# Varying an antibody Fv against an ATP synthase delta/epsilon domain

The target was the ATP synthase F1 complex delta/epsilon subunit N-terminal domain-containing protein from Eubacteriales.

Target sequence: MGEIKASVLGFKEGLQAFEHVELVRIVSDKYNLLILKDYMPVLGEIHGKVEIVLEDGDRTETYEEIDGFFIHRNNEFELLITEDDYVE

Starting heavy (HC) and light (LC) chains, each numbered sequentially: VH: QVQLVQSGAEVKKPGSSVKVSCKASGGSFNDLALSWVRQAPGQGLEWMGGIFLSSGETNYAQKFQGRVTITADESTSTAYMELSSLRSEDTAVYYCARILYDSTDSLGEVWGQGTTVTVSS VL: QSVLTQPPSVSEAPRQRVTISCSGSSSIMGKYGLNWYQQLPGKAPKLLIYYNDIRASGVSDRFSGSKSGTSASLAISGLQSEDEADYYCAAIKFSKNIWVFGGGTQLTVL

Modelled complex:
């Protein structure tokens, strides 16, 4: 059985795909979410942080201070990172 | 709202077994997982093991491997914990804790009231 | 000796802020998400914080959590007498439902 599949699309790094994701953690300005296996369908806007936890917790892909949109369904998480013109 | 109701207190002799039940009532959310946690008098919390309710996958604390068995009946939302070869140090309050998503899609936990098991000769 | 280390007790005056620490090995604290629980005398534990820093539904914003490396903290601001309780950290591998508790910390509000 597969766990979660994740994909992240951003302007700077393009498409990143992850297999066998343990969970996705979202810490946004308006809500927090912990997406485990078999989480119900959901979509939302993100202004904050997304963590994609892999490899039995040994690897976490962290997207800090992002703006974007996600959709999750059928153990597939898809994040689109949108960015302002500003340079940090 | 989900509530967990556990079976009643038990007094057992050393060497016997106990089986505690944990019945969920109410709720319409996806069942996720359930854990059993015990607390000896004056002591801290101790995780014994847990189960994913949809798959039946179980994991047990090393200390209890071979003595504990956790099962669930999905049709009645009832979980069971059986602890064998009881000793006096197994005297404790045994809690079930159910991990679920609440109505706001946040992760939540509901705990049973606890079941006192006393092991004495 | 608990796998996760907490101070046995802490105390602080009303309306002040207190922190409760929790530490452990990198194989547990570095890999697992950390929960905090409040246990009032004679009651079942109550979830306060899950996965390091997310407040459970209905929990006051006076409670906050953080984790860095192998160390974590629960902070309670605006202390009230009803905050007197035992507090437990638990490192949880959520994908497997595996839990490891700390030894607990007794909070006194003097």
């Amino acid at each position: 059985m597969g766990e979660i599949k994740a994909s992240v699309l951003g302007f700077k790094e393009g498409l990143q795909a992850f297999e066998h994701v343990e969970l996705v953690r979202i810490v946004s300005d308006k809500y927090n979410l912990l997406i485990l296996k078999d989480y119900m369908p959901v979509l939302g806007e993100i202004h904050g942080k997304v963590e994609i936890v892999l490899e039995d917790g040994d690897r976490t892909e962290t997207y800090e201070e992002i703006d974007g949109f996600f959709i999750h369904r059928n153990n597939e998480f898809e994040l689109l990172i949108t960015e302002d013109d500003y340079v940090e | 709202q989900v509530q967990l109701v556990q079976s009643g207190a038990e007094v057992k002799k050393p060497g016997s077994s106990v089986k505690v039940s944990c019945k969920a009532s109410g709720g319409s959310f996806n069942d996720l997982a359930l854990s059993w946690v015990r607390q000896a008098p004056g002591q801290g919390l101790e995780w014994m093991g847990g189960i994913f309710l949809s798959s039946g996958e179980t994991n047990y604390a090393q200390k209890f491997q071979g003595r504990v068995t956790i099962t669930a009946d999905e049709s009645t939302s009832t979980a069971y914990m059986e602890l064998s070869s009881l000793r006096s140090e197994d005297t404790a309050v045994y809690y079930c804790a159910r991990i679920l998503y609440d109505s706001t899609d946040s992760l939540g936990e509901v705990w049973g009231q606890g079941t006192t098991v006393t092991v004495s000769s | 000796q608990s796998v996760l280390t907490q101070p046995p007790s802490v105390s602080e005056a009303p309306r002040q802020r207190v922190t409760i620490s929790c530490s452990g090995s990198s194989s547990i604290m570095g890999k697992y998400g950390l929960n905090w629980y409040q246990q009032l005398p004679g009651k079942a534990p109550k979830l306060l914080i899950y996965y390091n820093d997310i407040r459970a539904s209905g929990v006051s914003d006076r409670f906050s959590g953080s984790k860095s490396g192998t160390s974590a903290s629960l902070a309670i601001s605006g202390l009230q007498s009803e905050d007197e309780a035992d507090y437990y950290c638990a490192a949880i591998k959520f994908s497997k439902n595996i839990w490891v508790f700390g030894g607990g910390t007794q909070l006194t509000v003097l």

All structures and binding effects described here were inferred by computation, not observed in experiments.

## The light chain beside target Asp56

The first variant carried LC p.Lys31Arg in CDR-L1, where the lysine lay against target Gly57 and Asp58 and formed a salt bridge with the latter. The mutation was predicted to be neutral and was not kept. Arginine retained that bridge and also engaged target Asp56, so either cation seemed to suit this acidic loop.

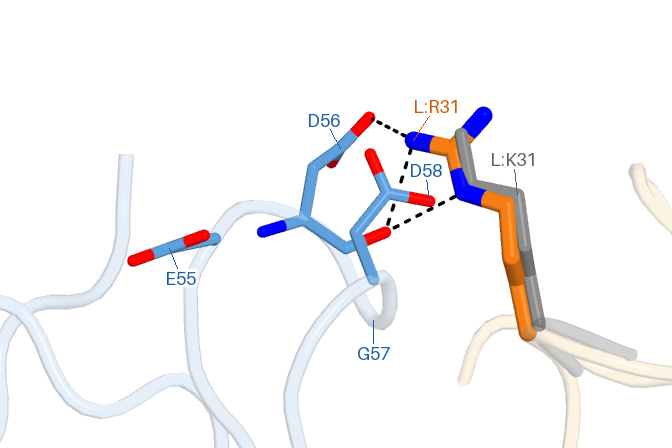
LC p.Lys31Arg beside target Asp56, Gly57 and Asp58, with the old side chain gray, the new one orange and the target blue. The close-ups each come from a single predicted structure, whose polar contacts are dashed; some don't hold up in repeat predictions, and the text doesn't count them.

In CDR-L3, LC p.Lys93Ser removed a salt bridge to target Asp56. Predicted affinity was higher, and this variant became the running best. Serine hydrogen-bonded to the same aspartate, while LC Lys96 took over the salt bridge. HC Leu107 and LC Phe94 gained contact with target Leu36, though HC Tyr101 lost a backbone bond to target Leu34. The shorter side chain may have let its neighbors settle more closely.

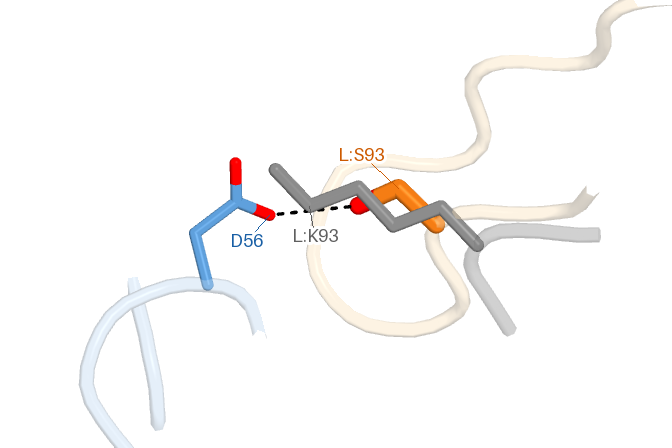
LC p.Lys93Ser with target Asp56.

LC p.Ser95Met replaced a nearby serine that hydrogen-bonded to target Glu22. Predicted affinity was essentially unchanged, and serine stayed. Methionine rested against target Met1, Glu22 and Asp56, perhaps trading the hydrogen bond for packing of similar value.

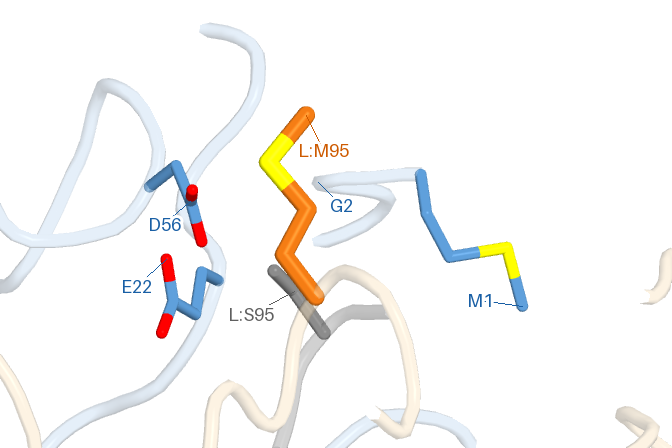
LC p.Ser95Met with target Met1, Glu22 and Asp56.

## The CDR3 loops

HC p.Tyr101Ser altered a CDR-H3 tyrosine that hydrogen-bonded to the backbone of target Leu36 and Lys37 and leaned on target Tyr39. It was predicted to be deleterious and was dropped. Serine touched target Tyr39 and Met40 but made neither backbone bond, and HC Leu107 lost contact with target Leu36. Its hydroxyl probably lacked the reach of tyrosine's.

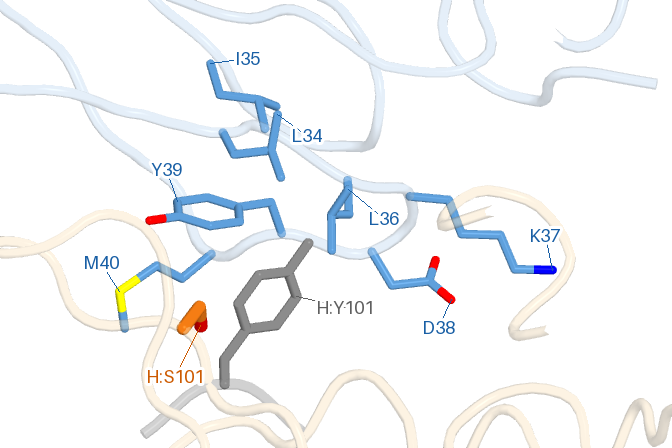
HC p.Tyr101Ser beside target Leu36, Lys37, Tyr39 and Met40.

LC p.Trp99His changed a CDR-L3 residue with no lasting contact to the target. The mutation was predicted to be beneficial and joined the running best. Histidine made no persistent contact either, but LC Phe94 now met target Leu23 and LC Ser95 hydrogen-bonded to target Asp56. The smaller ring may have acted indirectly, by letting the loop adjust.

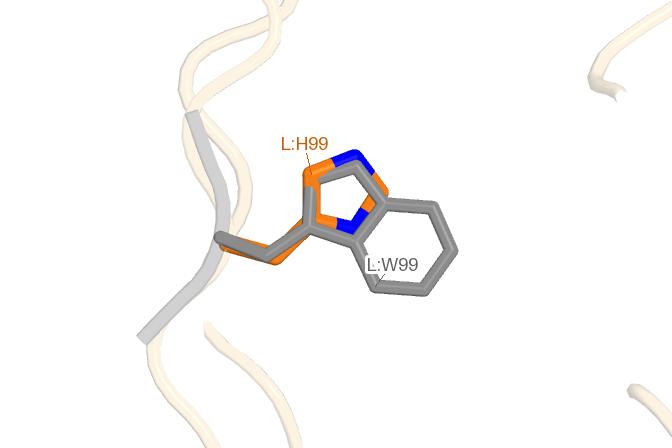
LC p.Trp99His, with no target residue near enough to draw.

HC p.Asp105Gly removed a CDR-H3 side chain from a residue that touched target Tyr39 and Met40 and bonded to Tyr39 through its own backbone. The predicted effect was neutral, leaving the running best as it was. Glycine gave up the packing but kept the hydrogen bond, suggesting that the main chain mattered most here.

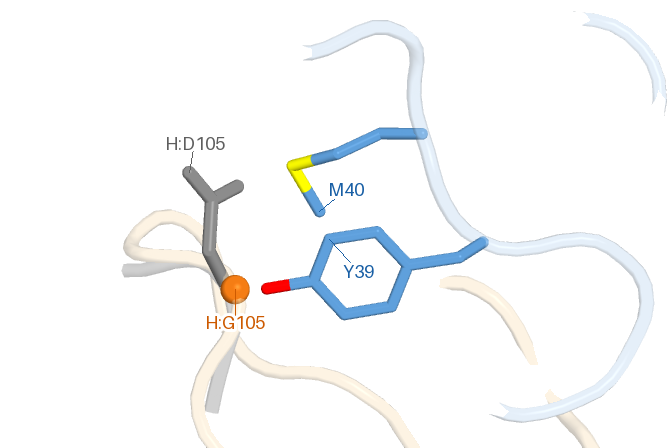
HC p.Asp105Gly with target Tyr39 and Met40.

HC p.Tyr101Met returned to the tyrosine that bonded to the backbone of target Leu36 and Lys37. Predicted affinity was much lower, and the variant was set aside. Methionine still touched target Tyr39, but the backbone bonds vanished, as did the contacts of HC Asp105 with target Tyr39 and Met40. Taken with the serine variant, this suggested that the site needed a large ring and a hydroxyl together.

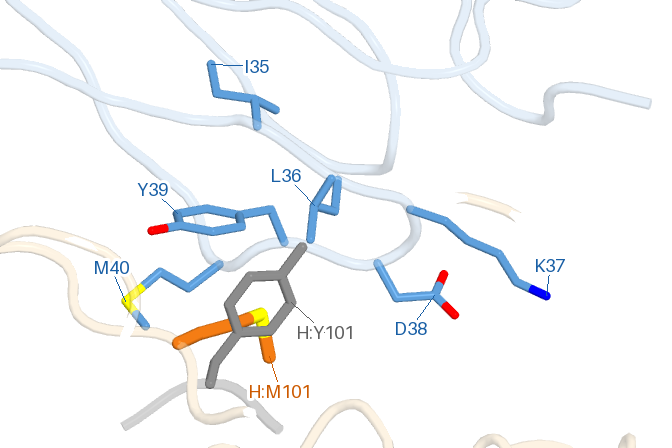
HC p.Tyr101Met beside target Leu36, Lys37, Tyr39 and Met40.

## The target's strands and flanking loops

In CDR-L2, LC p.Asn52Trp enlarged a residue that only grazed target Arg25. This was predicted to be deleterious, so asparagine remained. Tryptophan found no stable partner, and LC Tyr32 lost its hydrogen bond to target Asp56. The bulk may have disturbed neighboring loops without burying anything useful.

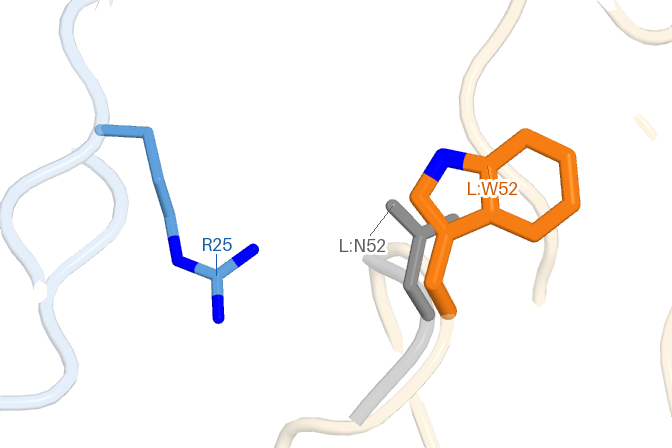
LC p.Asn52Trp near target Arg25.

HC p.Leu107Ala shortened the CDR-H3 leucine that nestled against target Leu36. Predicted affinity fell sharply, and the mutation was discarded. Alanine no longer reached the target, and HC Asp105 lost its packing with target Tyr39 and Met40. The leucine pair probably supplied hydrophobic burial that also steadied the loop.

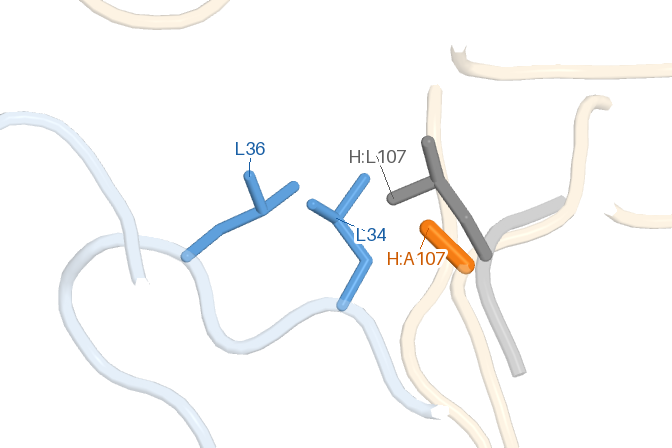
HC p.Leu107Ala with target Leu34 and Leu36.

LC p.Ser93Lys restored the starting lysine in place of the serine hydrogen-bonded to target Asp56. The reversion was predicted to be strongly deleterious and was not retained. The binder shifted on the target, with lysine now forming a salt bridge to target Glu22 and bonding to the backbone of target Glu55. LC Lys31 and Tyr32 lost their polar links to target Asp56, as though the long side chain could not fit among them.

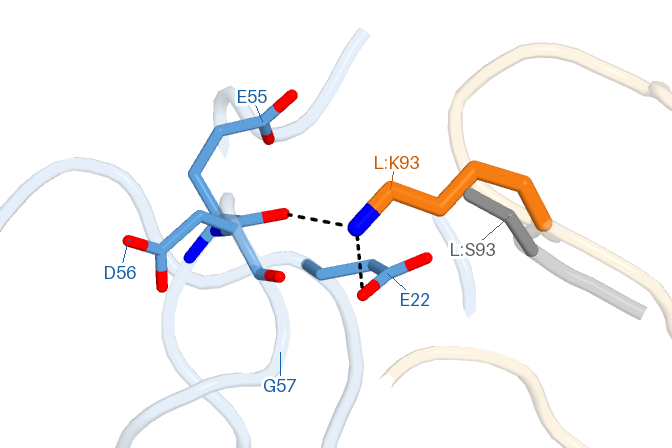
LC p.Ser93Lys with target Glu22, Glu55 and Asp56.

LC p.Ile54Trp replaced a CDR-L2 isoleucine resting on target Asn32. Predicted affinity was lower, so the running best stood. Tryptophan spread over target Arg25, Val27, Asn32, Leu33 and Leu34, but HC Tyr101 lost its bond to target Lys37 and HC Asp105 its bond to target Tyr39. The broader local contact apparently came at the expense of CDR-H3's fit.

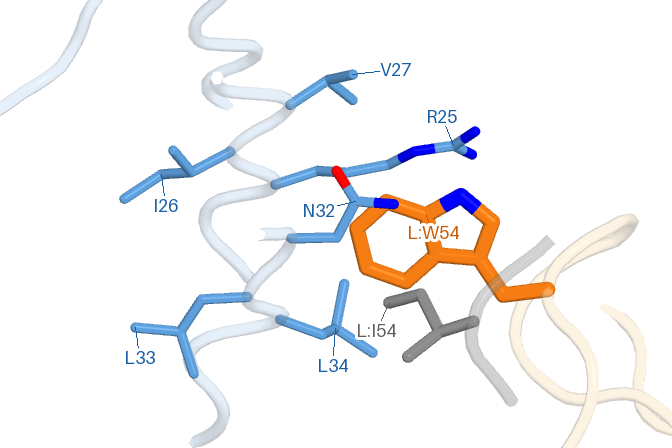
LC p.Ile54Trp with target Arg25, Val27, Asn32, Leu33 and Leu34.

## Heavy- and light-chain loops around the site

HC p.Ala33Gly removed a methyl group from a CDR-H1 position that did not consistently touch the target. It was predicted to be beneficial, giving a new running best. Glycine also stayed clear of the target, but the backbone of HC Asp31 bonded to target Lys37 and HC Leu32 met target Leu36, while LC Phe94 left target Leu23. Extra room or flexibility may have let CDR-H1 approach more closely.

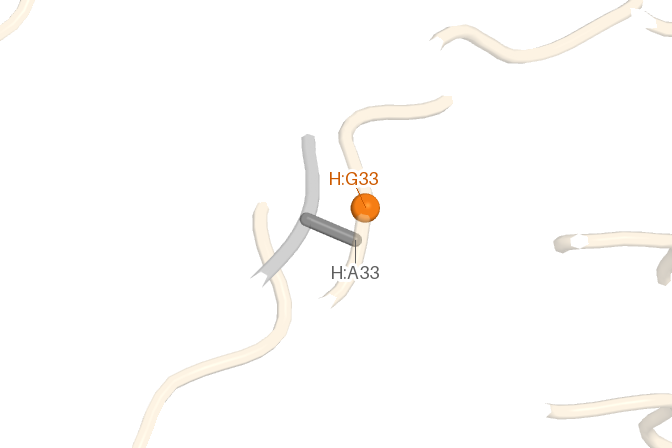
HC p.Ala33Gly, with no target residue near enough to draw.

LC p.Ser93Arg put another cation in place of the serine bonded to target Asp56. Predicted affinity was far lower, and serine was kept. Arginine formed a salt bridge with that aspartate, but LC Lys31 lost its own and LC Tyr32 lost its hydrogen bond. Like lysine, it seemed to displace other partners of a shared acid.

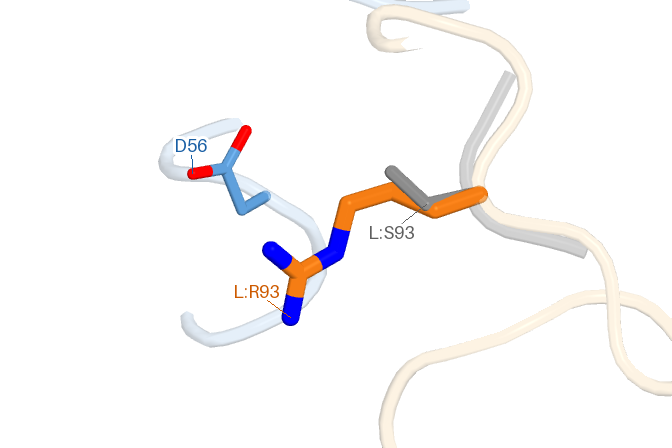
LC p.Ser93Arg with target Asp56.

HC p.Asp105Gly was tried again, now with HC Gly33 present and the aspartate touching target Met40 and backbone-bonded to target Tyr39. It was again predicted to be neutral and was not adopted. The main-chain bond survived, consistent with a dispensable side chain.

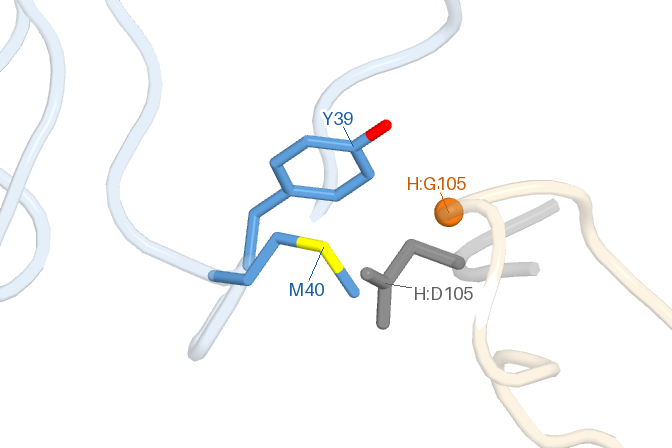
HC p.Asp105Gly in the HC Gly33 background, with target Tyr39 and Met40.

LC p.Tyr51Ser removed a CDR-L2 ring that lay across target Leu23, Arg25 and Leu34. Predicted affinity stayed about level, and the running best kept its tyrosine. Serine hydrogen-bonded to target Arg25 through both side chain and backbone and still touched target Leu34, while LC Asn52 and Ile54 gained contacts. These may have offset the lost ring.

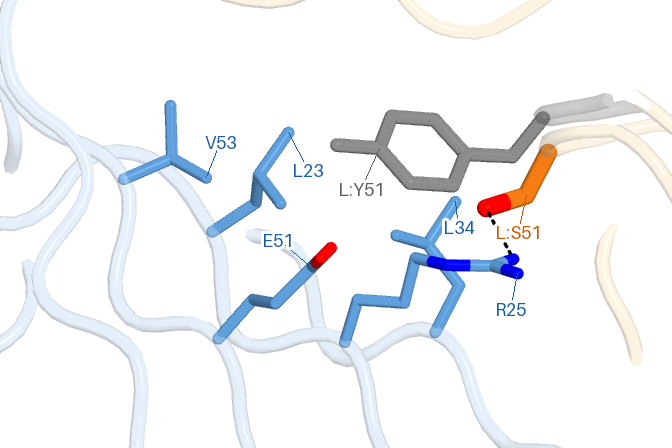
LC p.Tyr51Ser with target Leu23, Arg25 and Leu34.

## The whole interface

The best design combined LC p.Lys93Ser, LC p.Trp99His and HC p.Ala33Gly. Its predicted affinity was much higher than that of the start, and its interface was modelled with confidence.

Final sequences: VH: QVQLVQSGAEVKKPGSSVKVSCKASGGSFNDLGLSWVRQAPGQGLEWMGGIFLSSGETNYAQKFQGRVTITADESTSTAYMELSSLRSEDTAVYYCARILYDSTDSLGEVWGQGTTVTVSS VL: QSVLTQPPSVSEAPRQRVTISCSGSSSIMGKYGLNWYQQLPGKAPKLLIYYNDIRASGVSDRFSGSKSGTSASLAISGLQSEDEADYYCAAISFSKNIHVFGGGTQLTVL

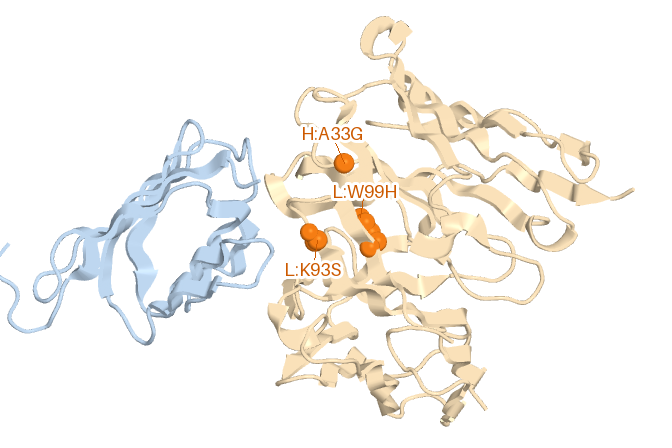
The final complex, with the target pale blue, the binder pale orange and side chains that differ from the start as orange spheres.

## What the target wants from a binder

The predictions favored a close fit to the target stretch from Leu34 to Met40. That called for tyrosine at HC 101, reaching the backbone of target Leu36 and Lys37, and a sizeable hydrophobic side chain such as leucine at HC 107. HC Leu32 and LC Phe94 added to the cover over target Leu36, while HC 105 seemed to need only its backbone.

At the target's acidic loop, they favored a small hydrogen-bonding residue at LC 93, leaving room for LC Lys31, Tyr32 and Lys96 to share target Asp56. LC 31 accepted lysine or arginine, and LC 51 and 95 each tolerated a very different side chain. LC Asp53 paired with target Arg25 but was never varied. Just behind the interface, the smaller HC Gly33 and LC His99 were preferred.

The predictions argued against long cations at LC 93, tryptophan at LC 52 or 54, and smaller replacements for HC Tyr101 or Leu107. New local contacts tended not to pay when they cost the bonds around target Asp56 or along CDR-H3.